Interviewer: The target is a phosphopantetheine attachment site domain from Eubacteriales: MEIKQVILKILSSNTEIGEKIHNIKEDESLLDYGMDSLQMMRTVVEIEKALDFKFCDEDLLTANFTSIGSILASVKSVLSDTENN

The starting nanobody, numbered sequentially, is: QVQLVESGGGVVQAGGSLRLSCAASGSTSGIEIMAWYRQAPGNVRRLVAAITKSKRLTNYEDSVRGRFTISRDNAENTVSLQMNSLKPEDTAIYYCNVELWNRPTGRFTSSWGQGTQVTVSS

Structure prediction before any mutation:
Amino acid sequence: MEIKQVILKILSSNTEIGEKIHNIKEDESLLDYGMDSLQMMRTVVEIEKALDFKFCDEDLLTANFTSIGSILASVKSVLSDTENN
Amino acid sequence: QVQLVESGGGVVQAGGSLRLSCAASGSTSGIEIMAWYRQAPGNVRRLVAAITKSKRLTNYEDSVRGRFTISRDNAENTVSLQMNSLKPEDTAIYYCNVELWNRPTGRFTSSWGQGTQVTVSS
């Protein structure tokens, strides 16, 4: 399963966005669609569990989890570093 | 079945400090996020601060940033809120909250304490 599809499933199930997630562009703010800070924190936790990794401390900024694109970039950054080790 | 017990509330002068504590007991293994909310008279309950199990992600309401500090003790299943430079506007009932990950459903569920009153007088 593609990383993007995992993230979309998590966002759909754990936020008020729901199925609207499929109509949101990667660069759009999820805050504009009703995501709040607790839902963002839940999303971080669920991504770490689903992909069995931990985000780097530098990637754990709230701004990095406000769009589909920024979430994808943060996940890919961790997976790239893991492969190099 | 998680039980939450808050303590540390009370009456304090503006500019003062209080430390709230909340102990979780029961089926605590699923707790991922611990948080403090508050509800002022006539208002809805709003998030004050939250912290993840790893302690690497914290979030604060803008009005308390720099004055309040959330911390947790995972061995004791306790979350604390250090409240400094208190203002009359911080007067509210403060509620402990935990977010539990339910593996069978793949969803979070919430548990709440009964609340502790904080009153900040001029």

How does it sit?

Designer: The structures and outcomes here are all computed, not measured. The binder's Ile33, Ala50, Leu57 and Phe108 cover a helical target surface around Leu38, Met41, Val44 and Val45. Salt bridges join binder Glu32 to target Lys49, Glu99 to Arg42, and Arg56 to Glu48 and Asp57.

Interviewer: Each round mutates the parent, the best design so far. Does L57F+E99Q qualify as an improvement?

Designer: It qualifies; predicted binding goes up, making this the parent. In CDR2, Phe57 keeps leucine's contacts with target Met41 and Val44 and also reaches Leu60 and Thr62. In CDR3, Gln99 trades the salt bridge to target Arg42 for a hydrogen bond. The larger ring plausibly fills space better, but either mutation could be responsible.

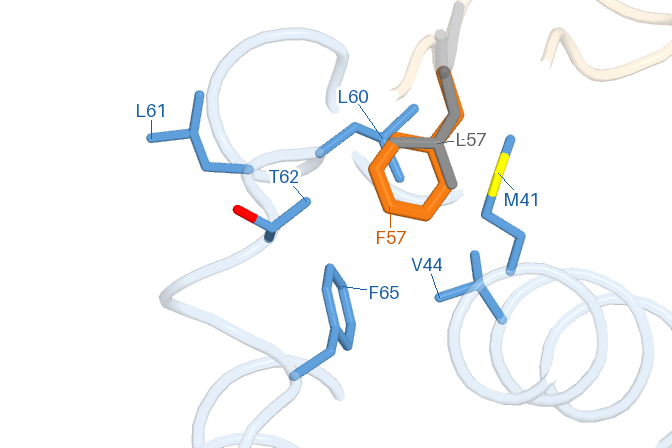
L57F near target Met41, Val44, Leu60 and Thr62, with the old side chain gray, the new orange and the target blue. These views use one predicted model apiece and draw its polar contacts as dashes; the description keeps to bonds found in a majority of the models.

Interviewer: Does binding drop with F57Y?

Designer: No, it holds steady in the prediction, and the parent stays. Tyrosine still meets target Met41, Val44 and Leu60, though not Thr62, and binder Asn59 loses its hydrogen bond to target Ser37.

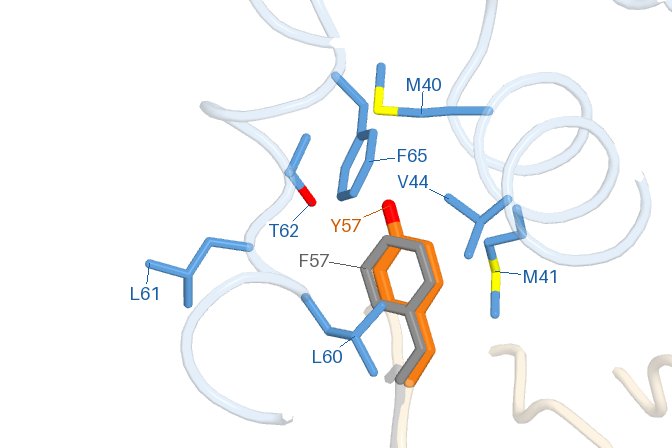
F57Y near target Met41, Val44, Leu60 and Thr62.

Interviewer: Is N59G+R107Y harmful or helpful?

Designer: Harmful, as modelled. Glycine cannot make Asn59's side-chain hydrogen bond to target Ser37, and binder Phe57 shifts from target Leu60 toward Met40. Position 107 only grazes the target either way. F57Y lost the same bond harmlessly, so that alone seems an insufficient explanation.

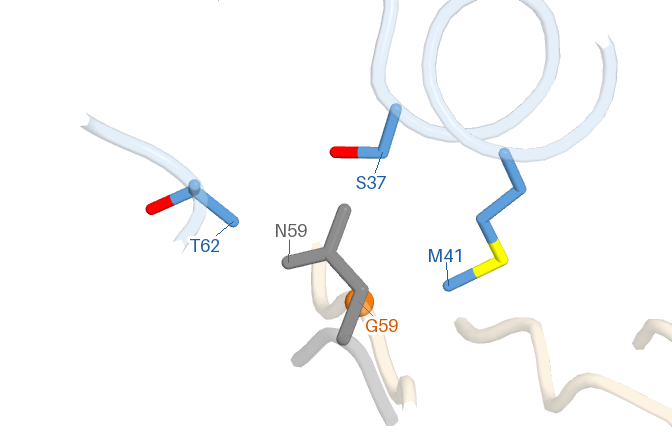
N59G near target Ser37, Met41 and Thr62.

Interviewer: Is the binder improved by E32A+R56K?

Designer: It appears not; predicted binding is far worse, with no reliable placement on the target. Alanine cannot pair with target Lys49, and lysine may not reproduce Arg56's bridges to target Glu48 and Asp57. Their effects can't be separated here.

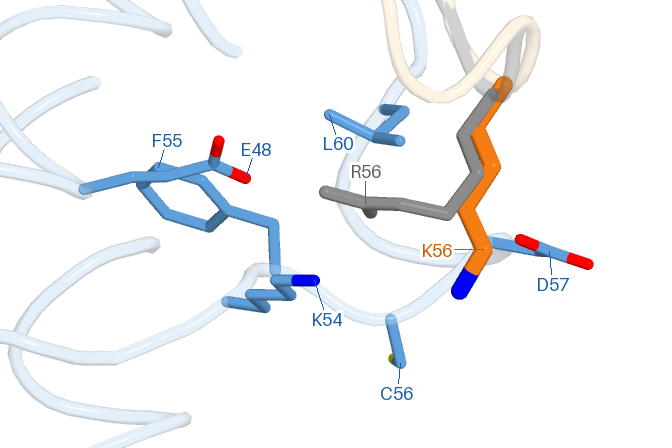
R56K near target Glu48, Phe55, Asp57 and Leu60.

Interviewer: Is N97D tighter or looser than the parent?

Designer: Neither; predicted affinity matches, so the parent stands. Both side chains merely brush target Leu38, probably too lightly for the added charge to matter.

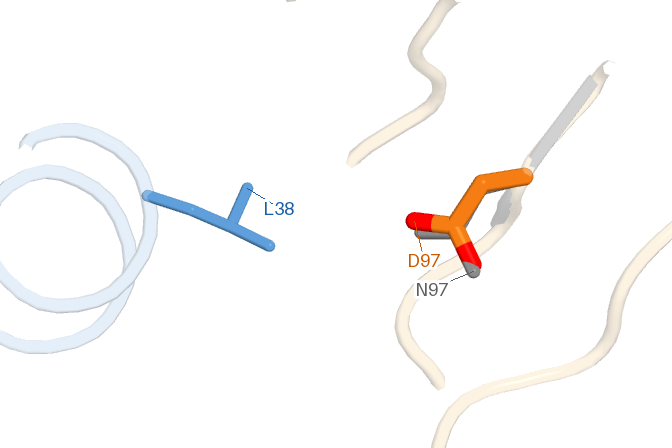
N97D beside target Leu38.

Interviewer: Does R103D make the cut?

Designer: It does; computed binding rises, and it becomes the parent. Neither residue at this CDR3 position touches the target consistently, so contacts don't explain the gain from reversing the charge.

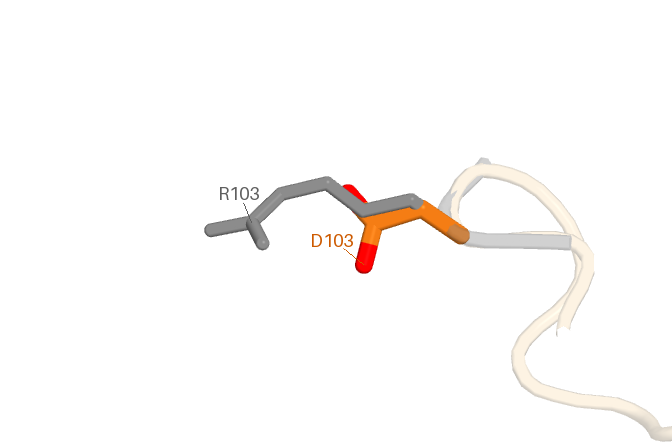
R103D, with no target residue close enough to draw.

Interviewer: Does binding fall with I33T+N59I?

Designer: Yes, sharply in the prediction, and the binder's position becomes uncertain. Ile33 in CDR1 lay against target Met41, Arg42 and Val45, a surface that smaller, polar threonine probably suits poorly. Isoleucine at 59 also cannot hydrogen-bond to target Ser37.

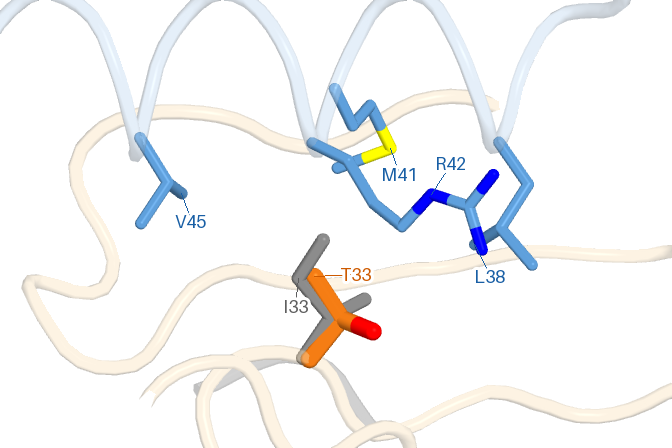
I33T laid onto the earlier pose, near target Leu38, Met41, Arg42 and Val45.

Interviewer: Does F57Y+R107K help or hurt?

Designer: Neither; it is predicted to be roughly neutral and isn't kept. Tyr57 holds target Met41, Val44 and Leu60 while giving up Leu61 and Thr62. Arg107 only skimmed target Asn14, so lysine's lack of contact probably costs little.

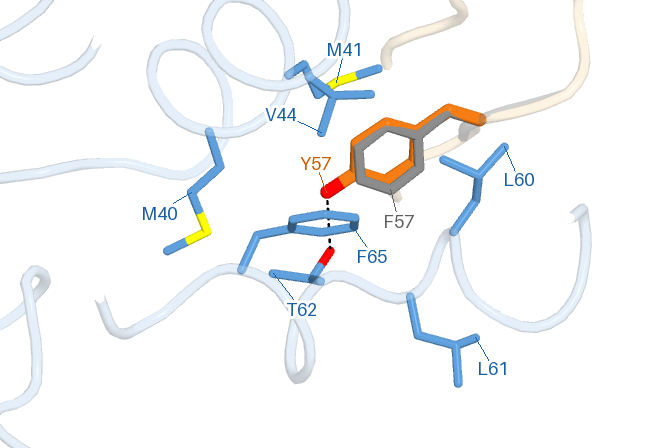
F57Y near target Met41, Val44, Leu60, Leu61 and Thr62.

Interviewer: Does R56K+N97V improve the binder?

Designer: It appears not; modelled binding worsens. Lys56 just touches target Asp57, without arginine's salt bridges or its hydrogen bond to the target's Phe55 backbone. Arginine's broad guanidinium group can engage several partners at once. Its loss is the likelier cause, since position 97 had little contact to lose.

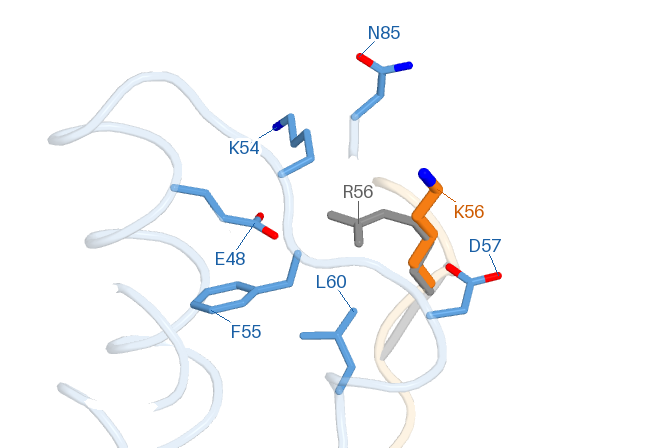
R56K near target Glu48, Phe55, Asp57 and Leu60.

Interviewer: Tighter or looser with G106H+F108W?

Designer: Tighter, by prediction, and both mutations enter the parent. Trp108 retains phenylalanine's contacts with target Arg42 and Val45, extends over Glu46, and hydrogen-bonds to Asn14 and Glu46. Tryptophan offers a wider ring and an NH donor. His106 has no lasting contact, which points toward Trp108 without isolating it.

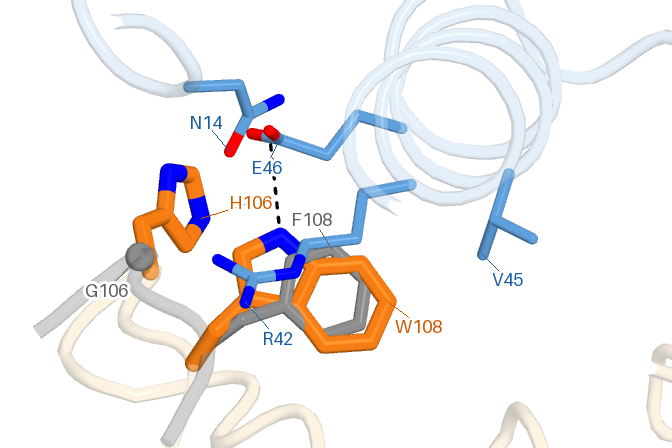
G106H+F108W near target Asn14, Arg42, Val45 and Glu46.

Interviewer: Does I33T+F57V earn a place?

Designer: It doesn't; predicted binding falls steeply, and no dependable complex emerges. Both side chains around target Met41 shrink, and valine is probably too short to follow Phe57 out to the target's Leu60 and Leu61.

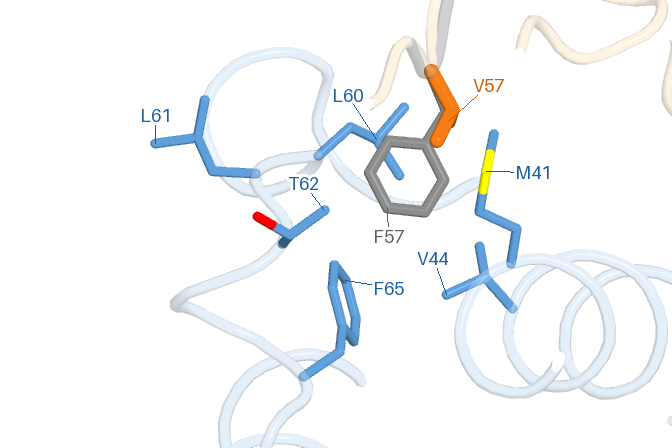
F57V laid onto the earlier pose, near target Met41, Val44, Leu60 and Leu61.

Interviewer: Does binding drop with I33L+A50F?

Designer: Yes, the computed drop is large. Leu33 misses target Val45, while Phe50 adds Ser37 and Leu38 to alanine's contact with Met41. Binder Phe57 also leaves target Val44. The bulky ring may displace its neighbours, or leucine's different branching may fit poorly.

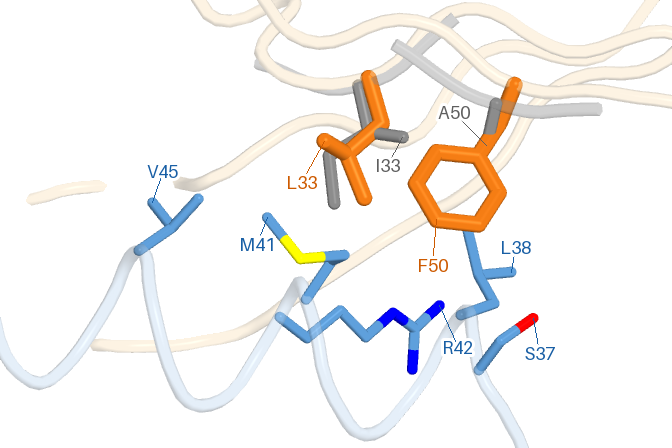
I33L+A50F near target Ser37, Leu38, Met41 and Val45.

Interviewer: Is R56Y+W101G helpful or harmful?

Designer: Very harmful, in the model. Uncharged Tyr56 touches target Asp57 but forms no salt bridges. Gly101 makes a backbone hydrogen bond to target Lys49, but lacks the ring that rested against Glu46 and Lys49. Both losses probably contribute.

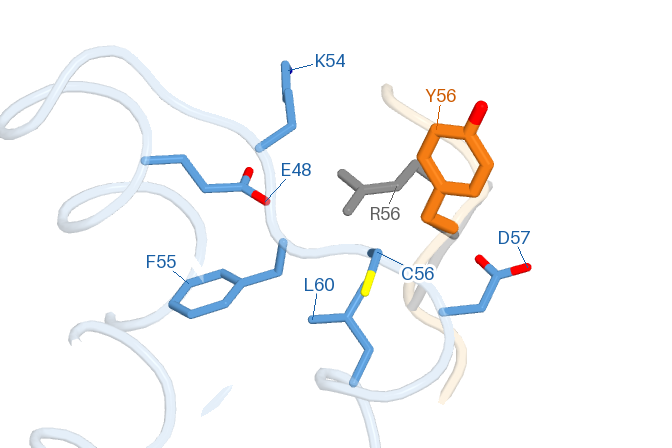
R56Y near target Glu48, Phe55, Asp57 and Leu60.

Interviewer: Is the design improved by T52S+R56F?

Designer: It appears not; predicted binding weakens. Phe56 finds no stable contact where arginine paired with target Glu48 and Asp57, suggesting again that this acidic site favors arginine. Position 52 only skirts target Met41 before and after, although binder Ile33 also loses target Val45.

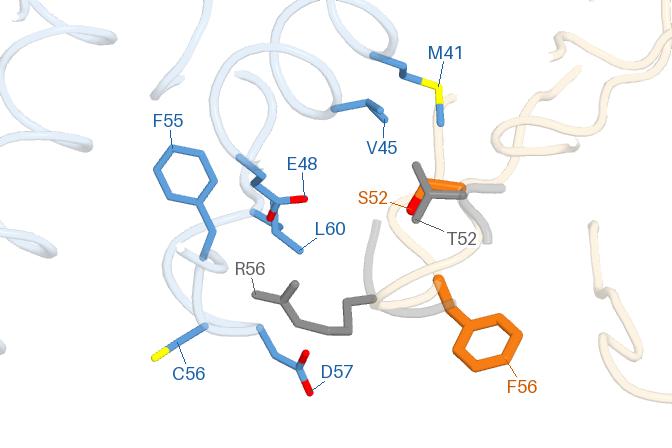
T52S+R56F near target Met41, Val45, Glu48 and Asp57.

Interviewer: Is W101Y a tighter or a looser binder?

Designer: Neither; expected affinity is level, so tryptophan stays. Tyrosine covers the same target Glu46 and Lys49 and hydrogen-bonds to Glu46, while binder Asp103 gains a salt bridge to Lys49. Either ring seems adequate, and the extra polar contacts bring no clear gain.

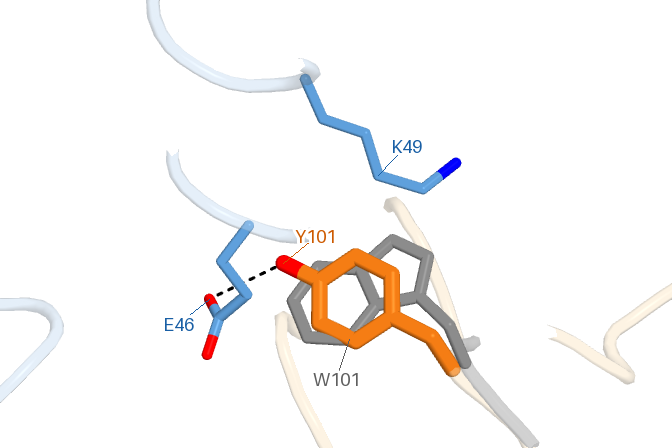
W101Y beside target Glu46 and Lys49.

Interviewer: Does I33T+F57H qualify?

Designer: It doesn't; predicted binding is much weaker, with no trustworthy binding position. Both mutations put more polar groups where side chains met the hydrophobic surface around target Met41. Every I33T variant fares this way, which implicates threonine, although it never appears alone.

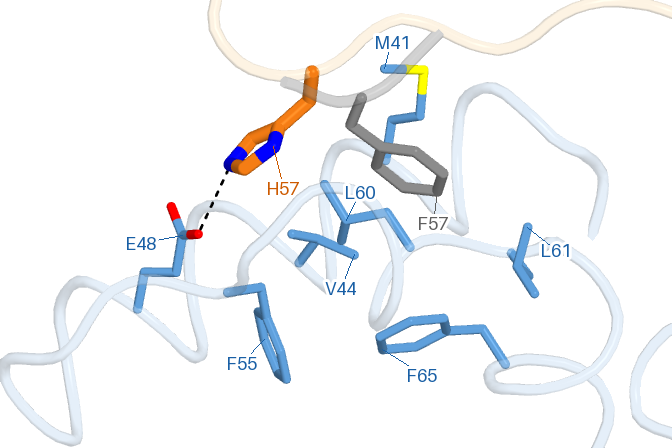
F57H laid over its site near target Met41, Val44, Leu60 and Leu61.

Interviewer: Which design is best overall?

Designer: The one carrying L57F+E99Q+R103D+G106H+F108W, predicted to bind far better than the start, with a confidently modelled interface: QVQLVESGGGVVQAGGSLRLSCAASGSTSGIEIMAWYRQAPGNVRRLVAAITKSKRFTNYEDSVRGRFTISRDNAENTVSLQMNSLKPEDTAIYYCNVQLWNDPTHRWTSSWGQGTQVTVSS

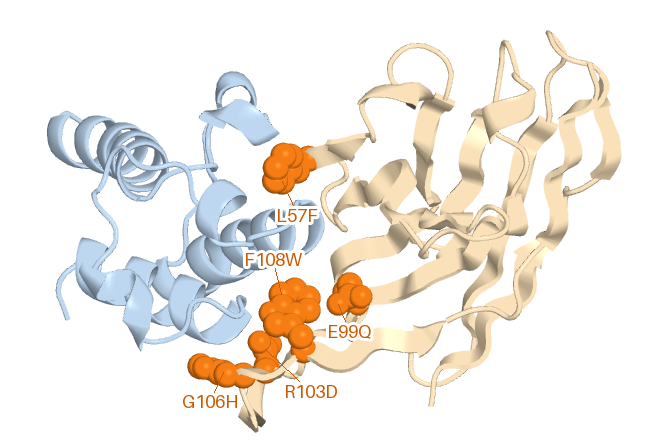
The final complex, with the target pale blue, the binder pale orange and side chains that differ from the start as orange spheres.

Interviewer: What does this target want from a binder?

Designer: The predictions favor hydrophobic cover around target Met41: isoleucine at binder position 33, a small neighbour at 50, and phenylalanine or tyrosine at 57, reaching toward target Leu60. They favor arginine at 56 for target Glu48 and Asp57, an aromatic ring at 101, and probably tryptophan at 108, facing target Asn14 and Glu46. Aspartate at 103 helps for reasons the contacts don't reveal.

The best design also pairs binder Glu32 with target Lys49, Asn59 with Ser37, and Gln99 with Arg42, though none is isolated. Chiefly from paired mutations, the predictions argue against replacing Arg56, adding bulk at 50, or making the side chains around target Met41 smaller and more polar.